# Tuning an antibody Fv against fluorescence recovery protein

Target, bacterial fluorescence recovery protein: MADLRWSHSEKEVARAAFDAALSRELAAIRKESVAMLERSATSVEVWQVHDFLSEKRDEVDRKYDYRYSVLISVFGRLLHEGWLNETDLTGISPEKLQLIQRSAAAWEKVDA

Starting Fv: VH: QVQLVQSGAEVKKPGASVKVSCKASGYTFTKYYINWVRQAPGQGLEWMGLINPYSGVTNYAQKLQGRVTMTTDTSTSTAYMELRSLRSDDTAVYYCARSYGYRSFPYWGQGTLVTVSS VL: DIQMTQSPSSLSASVGDRVTITCKASQNIEFQLGWYQQKPGKAPKRLIYSASLLSSGVPSRFSGSGSGTEFTLTISNLQPEDFATYYCQQTDDPPWTFGQGTKLEIK

Predicted starting complex, target first:
Amino acid sequence: MADLRWSHSEKEVARAAFDAALSRELAAIRKESVAMLERSATSVEVWQVHDFLSEKRDEVDRKYDYRYSVLISVFGRLLHEGWLNETDLTGISPEKLQLIQRSAAAWEKVDA
Amino acid sequence: QVQLVQSGAEVKKPGASVKVSCKASGYTFTKYYINWVRQAPGQGLEWMGLINPYSGVTNYAQKLQGRVTMTTDTSTSTAYMELRSLRSDDTAVYYCARSYGYRSFPYWGQGTLVTVSS
Amino acid sequence: DIQMTQSPSSLSASVGDRVTITCKASQNIEFQLGWYQQKPGKAPKRLIYSASLLSSGVPSRFSGSGSGTEFTLTISNLQPEDFATYYCQQTDDPPWTFGQGTKLEIK
Repeated sequence: MADLRWSHSEKEVARAAFDAALSRELAAIRKESVAMLERSATSVEVWQVHDFLSEKRDEVDRKYDYRYSVLISVFGRLLHEGWLNETDLTGISPEKLQLIQRSAAAWEKVDA
Repeated sequence: QVQLVQSGAEVKKPGASVKVSCKASGYTFTKYYINWVRQAPGQGLEWMGLINPYSGVTNYAQKLQGRVTMTTDTSTSTAYMELRSLRSDDTAVYYCARSYGYRSFPYWGQGTLVTVSS
Repeated sequence: DIQMTQSPSSLSASVGDRVTITCKASQNIEFQLGWYQQKPGKAPKRLIYSASLLSSGVPSRFSGSGSGTEFTLTISNLQPEDFATYYCQQTDDPPWTFGQGTKLEIK
């Protein structure tokens, strides 16, 4: 991804959007972990919860990359996965929004 | 390509049980939830429940608690929905549908008609 | 449980028309909403996810908008193949609940 210029106000919007998406995803991981520990399916071992959290941490660490050079792609993935909405990006230029939307469409094809 | 292929239509009597299968292919089976949705003739869509094939964790619609069991067999990439103590108002097309966690359903099985009649 | 209410229940329109279908949630679901099209004898097909994102292969004449509690599906330049039943679904918190459906009919 080529470097795009991010204005001061765009950087503020980007940071808030990034943090909101992360918060939503961590909340979902927490909710599922609680369900696993309660063992409603009766077959879940406690170590399966550990493995789940480890895999999710690795995924989150790779996905949430706050470098401006890759942020279009990061937001595209987060938009596709449903952790981010276009309204979270209010204040980002139309050009960047279009690139983010195109990135999200590409993720849909990859994540088939 | 992602596919969900369901077992064939069934005719049951009241009080019996039915077990519908949903064989998945074209993706990593344990990465996505399997949801079950039914549709009575001429009616809307009713979510029945879900299973996470990775953990075995289920969540059932309150209306169906005690009558439904959802399971998976990861070795065959197949999900199952069993509905017990069938009544005539359980007559419906039963769909399996894939979701990524708690998100919407991009892929659906073709549907399985279950008819409950005396 | 989050209840989803669609309006209208049915609607008649002509090819070329622009139509809108509204879905209301009983509580704030942010953008966690999907739209589905269903034709008789067929499984539902997802059109829109996350309130506004178009699924792969869905024509751009379909669009979704809204957040919070009120959402809209818009179909511009209506085509013969668009006459179907449409459902919204919230995906914020289980149980995943669907709207009651909107039947879109010719004429």

Binder residues carry H: (heavy) or L: (light) and are numbered sequentially along each chain, not by an antibody scheme. Target residues have no prefix.

The site is largely helical. Initially, the heavy chain meets E32, M36, E59, E81 and D111, while the light chain covers the G82–N85 loop and forms salt bridges with R24, K31 and E108.

All structures here are modelled, and all binding effects are predicted from them rather than measured. Each round mutates the template, the best design so far.

## Round 1: L:F31->L

Q: Does L:F31->L strengthen or weaken the complex?

A: It is predicted to weaken it, so the template stays. In CDR-L1, phenylalanine lies against R24 and the G82–N85 loop. With leucine, no reliable binding pose emerges, suggesting that this surface prefers a broad ring to a smaller, branched side chain.

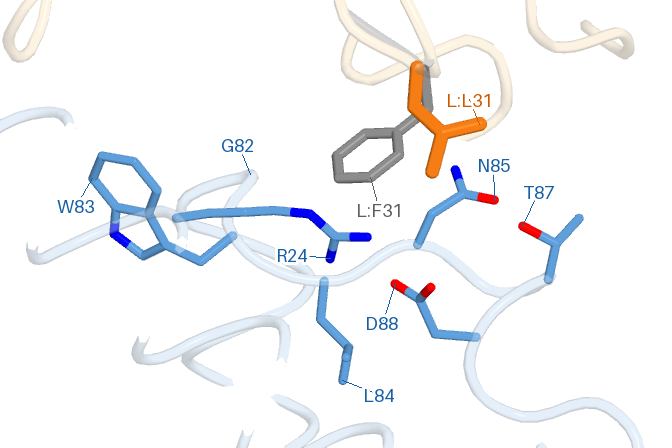
L:F31->L overlaid on the template's pose near R24 and G82–N85, with the old side chain gray, the new one orange and target residues blue. Here and below, any dashes link polar atoms that lie close in one sampled model; a bond that most other predictions lack is treated as absent in the text.

## Round 2: H:R103->N

Q: Would H:R103->N make the Fv bind any differently?

A: Yes, more strongly by prediction, and this becomes the template. The CDR-H3 arginine touches E81 and W83 and hydrogen-bonds to the E81 backbone, whereas asparagine only grazes H80–G82. The benefit may lie in CDR-H2, where H:Y54 now engages M36 and Q48, and H:S55 hydrogen-bonds to E32.

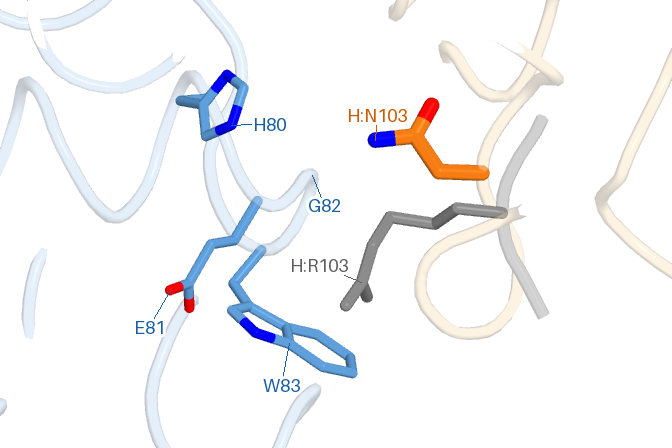
H:R103->N beside H80, E81, G82 and W83.

## Round 3: H:Y32->R / H:Y33->R / L:Y49->R

Q: What is the expected outcome of these three arginines?

A: Binding is likely impaired, and they are dropped. They form salt bridges with D111, E32 and E108 respectively, but H:Y54 loses M36 and Q48. The new charge pairs may not repay the cost of shedding water and removing three rings, though no single mutation can be blamed.

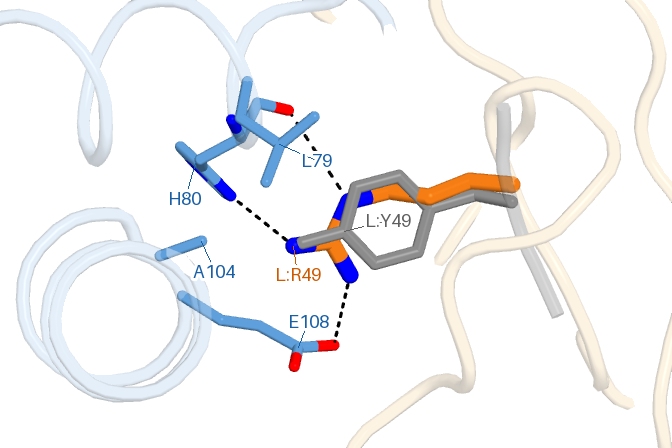
L:Y49->R with L79, H80, A104 and E108.

## Round 4: H:Y100->R / H:G101->W / L:F31->Y

Q: Suppose someone swaps in this trio. Is that an upgrade?

A: Yes, a predicted upgrade, and all three enter the template. The pose shifts, with H:R100 pairing with D111 where tyrosine leaned on E81 and W83. H:W101 replaces a glycine lacking steady contacts and nestles against A28, I29, E32, F52 and K56. L:Y31 keeps N85, leaves R24 and L84, and hydrogen-bonds to T87. Burying the large indole plausibly helps, but this round cannot apportion credit.

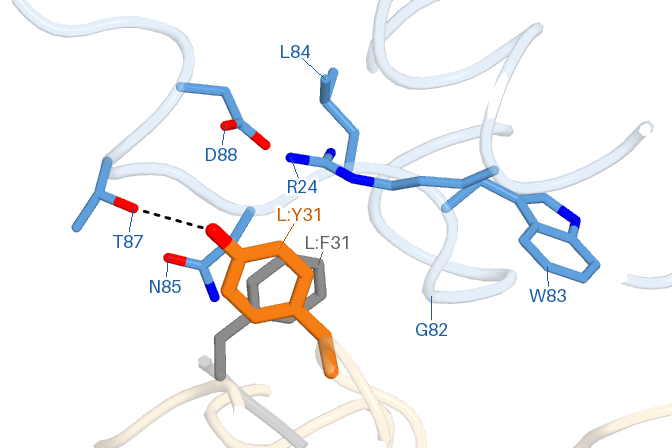
L:F31->Y with R24, L84, N85 and T87.

## Round 5: L:S55->N

Q: Does L:S55->N strengthen or weaken the complex?

A: It greatly weakens the modelled complex and is discarded. This CDR-L2 serine only brushes E108, yet the asparagine variant finds no dependable pose. The contacts do not explain so large a loss.

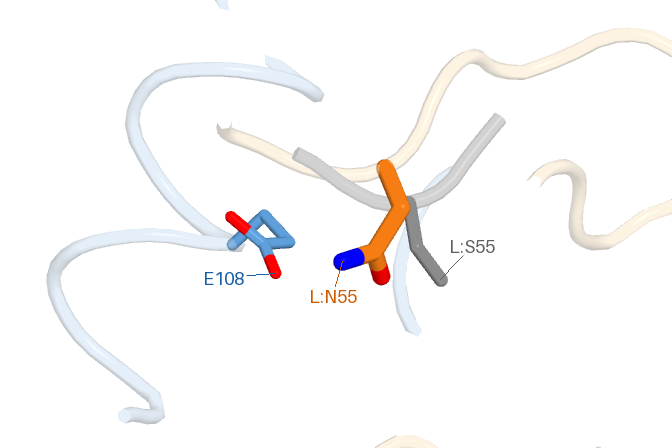
L:S55->N near E108.

## Round 6: L:Y31->F / L:S50->D / L:S55->T

Q: Would these light-chain mutations alter binding?

A: Yes, predicted binding is far weaker, and the template stands. No convincing pose emerges. Phenylalanine lacks the hydroxyl available to T87, aspartate brings negative charge where L:S50 bonds to the H80 and G82 backbone, and threonine adds a branch near E108. Any could contribute.

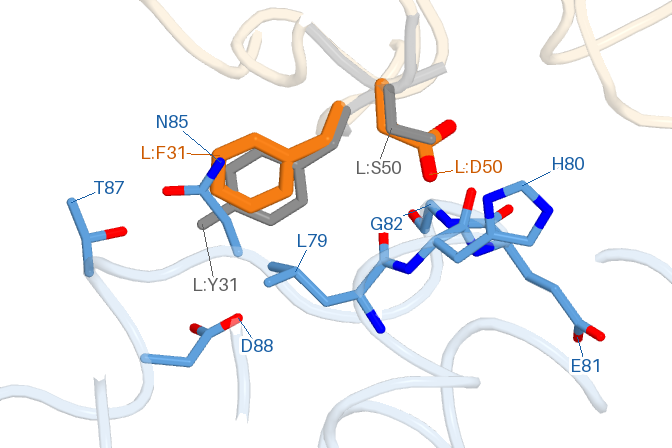
L:Y31->F / L:S50->D overlaid on the template's pose near H80, G82, N85 and T87.

## Round 7: H:V57->N / H:Y102->K

Q: How is this pair expected to compare with the template?

A: Binding is likely much improved, and both carry forward. In CDR-H2, valine merely rests against Q48, while asparagine's amide adds a hydrogen bond there and the residue also reaches M36. H:K102 retains tyrosine's contacts with A28 and W83. Elsewhere, H:Y32 bonds to D111, H:N103 bonds to the E81 backbone and H:W101 gains W83. Together these gains apparently outweigh two lost light-chain salt bridges, to R24 and K31.

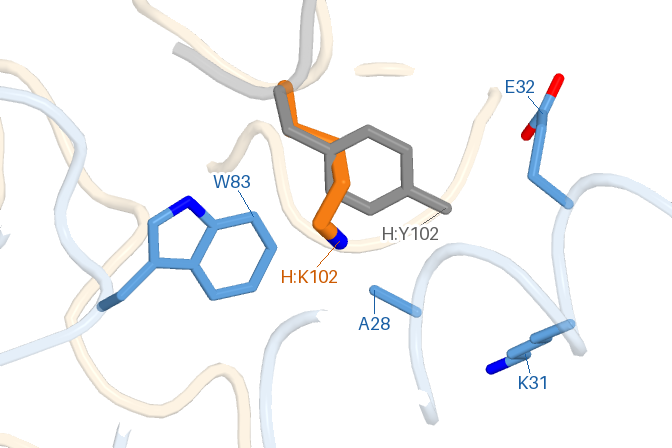
H:Y102->K with A28, K31, E32 and W83.

## Round 8: L:Y31->H / L:Y49->T

Q: Would replacing these two tyrosines be an upgrade?

A: No, a large predicted downgrade, so both tyrosines stay. In this template, L:Y31 covers G82, L84 and N85 and hydrogen-bonds to D88; histidine keeps only N85. Framework residue L:Y49 bonds to H80 and lies against it and E108; threonine scarcely reaches H80. The smaller side chains seem unable to span these gaps.

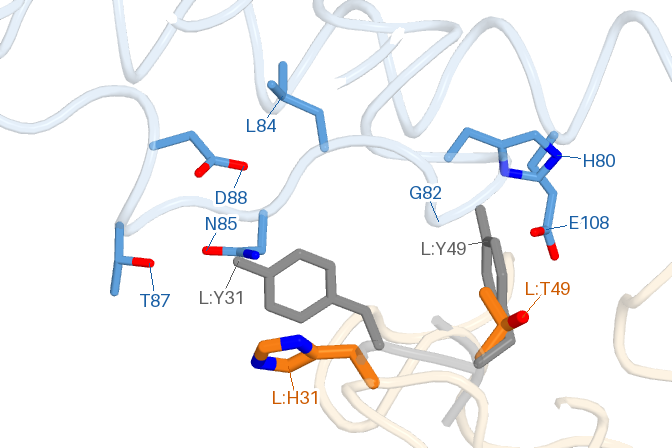
L:Y31->H / L:Y49->T with H80, N85, D88 and E108.

## Round 9: L:E30->D

Q: Does L:E30->D strengthen or weaken the complex?

A: It does neither appreciably in the prediction, and the template is unchanged. Glutamate rests against R24, which the shorter aspartate hardly touches. That CDR-L1 contact appears to matter little.

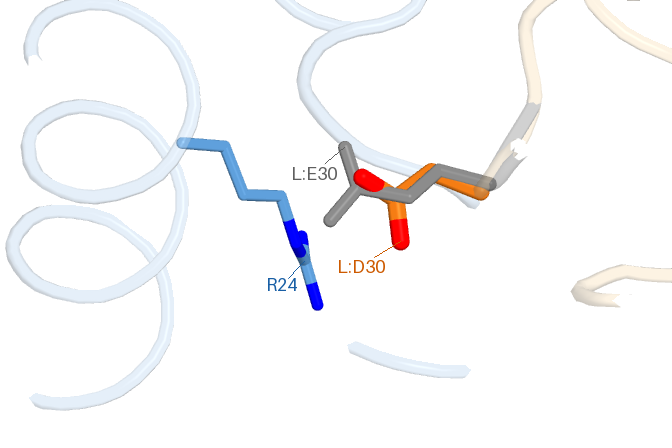
L:E30->D beside R24.

## Round 10: H:N57->V / H:W101->G / L:Y31->F

Q: Would restoring these starting residues change binding?

A: Yes, computed binding is far weaker, so none is kept. The pose moves, valine loses Q48, phenylalanine loses the D88 hydrogen bond, and glycine gives up tryptophan's broad packing to skim E81 and W83. Their separate costs cannot be read from this round.

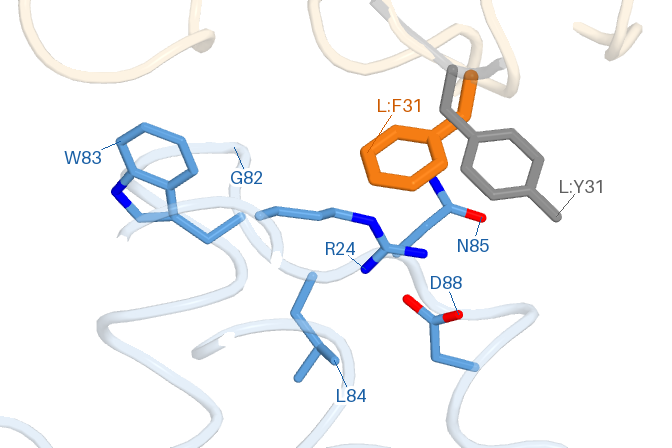
L:Y31->F near R24, L84, N85 and D88, with the template overlaid on the new pose.

## Round 11: H:K102->T / L:E30->Q / L:Y31->R

Q: What binding outcome is expected from this set?

A: Likely much impaired, leaving the template in place. H:T102 holds W83 but loses A28, while L:Q30 still meets R24. L:R31 bonds to N85 but abandons G82, L84 and D88, and H:N57 loses its bond to Q48. Thinner packing may be responsible.

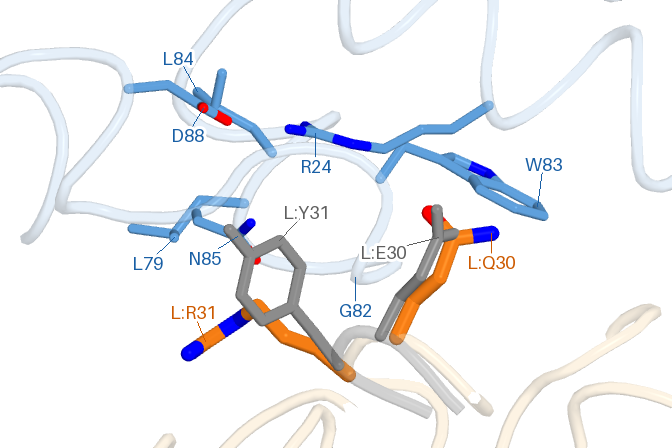
L:Y31->R / L:E30->Q with R24, G82, L84, N85 and D88.

## Round 12: H:W101->D

Q: Suppose H:W101->D goes in alone. Is it an upgrade?

A: No, a steep predicted downgrade, and it is rejected. Tryptophan contacts A28, I29, E32, F52, K56 and W83. In a shifted pose, aspartate hydrogen-bonds to W83 but sits near E25, E59 and E81. Charge repulsion probably compounds the lost packing.

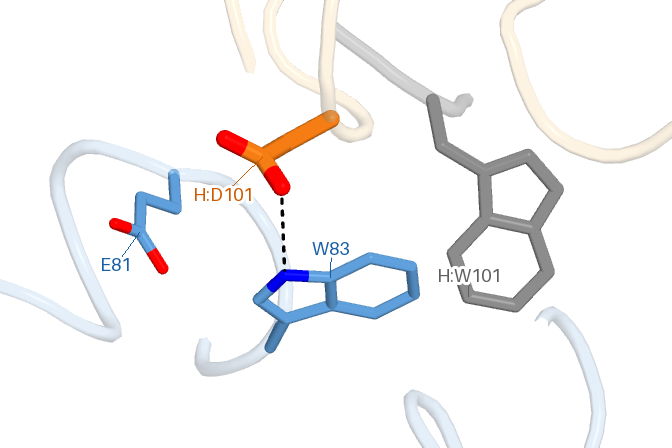
H:W101->D near E81 and W83, with the template overlaid on the new pose.

## Round 13: H:W101->G

Q: Does H:W101->G strengthen or weaken the complex?

A: It is predicted to weaken it sharply, so tryptophan stays. Glycine only grazes E81 and W83, the pose changes, and the CDR-H2 hydrogen bonds to Q48 disappear. Since no charge is added, losing the indole seems sufficient to do the damage.

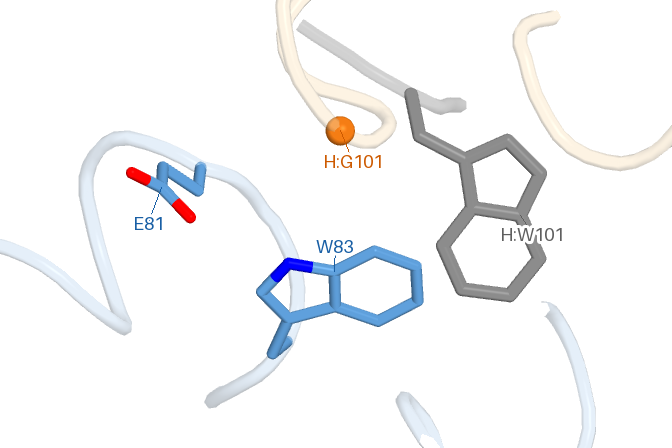
H:W101->G near E81 and W83, with the template overlaid on the new pose.

## Round 14: H:W101->R

Q: Would H:W101->R bind any differently from the template?

A: Yes, far more weakly in the model, and it is set aside. The Fv repositions, leaving arginine against D111 and close to the likewise positive R77. A long, charged side chain apparently cannot stand in for a flat, largely nonpolar ring system.

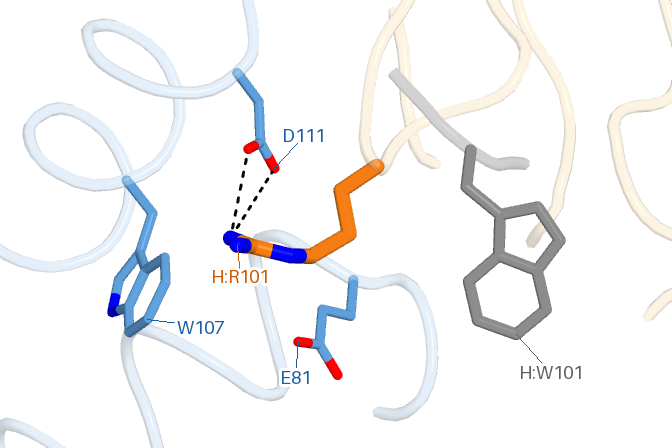
H:W101->R near E81, W107 and D111, with the template overlaid on the new pose.

## Round 15: H:Y32->K / L:S56->L

Q: What is the expected effect of this pair?

A: Binding is likely comparable, and the template is retained. In CDR-H1, lysine trades tyrosine's hydrogen bonds to D111 for a salt bridge. L:L56 preserves the backbone hydrogen bond to E108 and adds packing against E108 and K109. Both mutations may be neutral, or their effects may cancel.

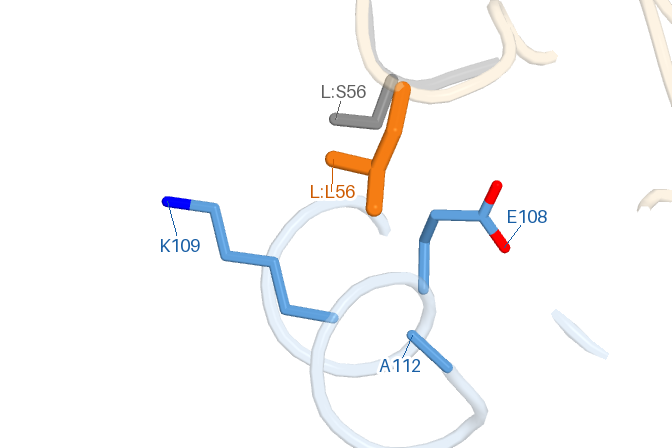
L:S56->L with E108, K109 and A112.

## Round 16: L:Y31->G / L:L54->I / L:S55->W

Q: Would swapping in these three be an upgrade?

A: No, a major predicted downgrade, and none is adopted. The variant cannot be placed reliably on the target. Glycine removes the ring covering G82, L84 and N85, along with the D88 bond. L:L54 and L:S55 have only glancing contact with E108, but their replacements might distort CDR-L2.

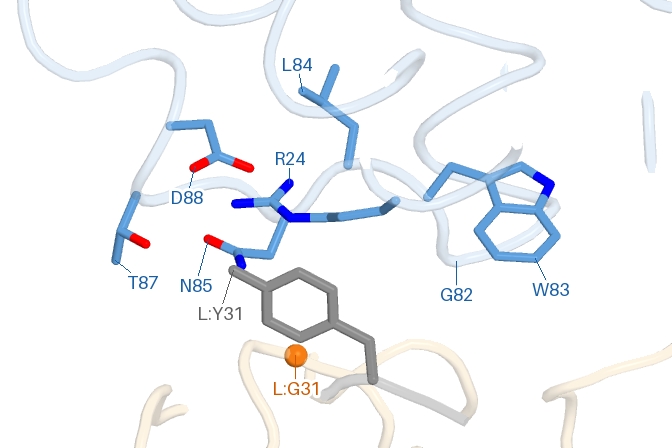
L:Y31->G overlaid on the template's pose near G82, L84, N85 and D88.

## What this target wants

The best design comes from round 7 and is predicted to bind far better than the start. It carries H:V57->N / H:Y100->R / H:G101->W / H:Y102->K / H:R103->N / L:F31->Y.

Final Fv: VH: QVQLVQSGAEVKKPGASVKVSCKASGYTFTKYYINWVRQAPGQGLEWMGLINPYSGNTNYAQKLQGRVTMTTDTSTSTAYMELRSLRSDDTAVYYCARSRWKNSFPYWGQGTLVTVSS VL: DIQMTQSPSSLSASVGDRVTITCKASQNIEYQLGWYQQKPGKAPKRLIYSASLLSSGVPSRFSGSGSGTEFTLTISNLQPEDFATYYCQQTDDPPWTFGQGTKLEIK

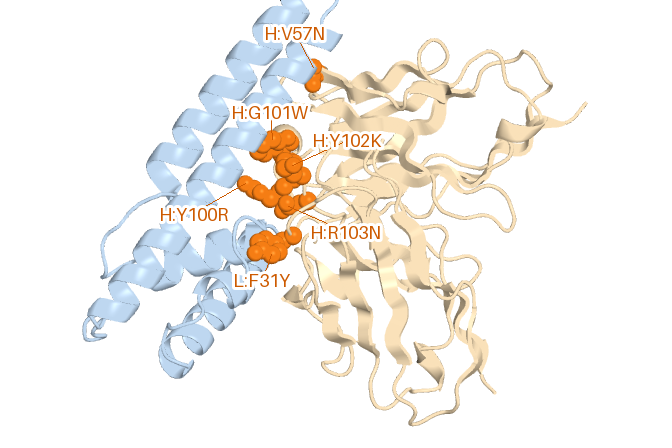
The whole final complex, with the target pale blue, the binder pale orange and side chains that differ from the start as orange spheres.

The predictions most clearly favor tryptophan at H:101, set among A28, I29, E32, F52, K56 and W83. They also favor a large aromatic at L:31, over the G82–N85 loop. Tyrosine there can reach D88, although its advantage over phenylalanine is never isolated.

Around these anchors, the favored design places polar partners: H:N103 at the E81 backbone, H:N57 at Q48, H:R100 at D111, and L:Y49 and L:S50 at H80. H:K102 lays its long side chain against A28 and W83. Of these, only H:N103 is tested alone. The substitutions tried at L:30 alone, and at H:32 and L:56 together, are tolerated.

The predictions argue against glycine or charged residues at H:101, shrinking L:31, enlarging L:S55, and trading interface tyrosines wholesale for arginines. Overall, they favor well-fitted aromatic packing surrounded by hydrogen bonds over simply adding salt bridges.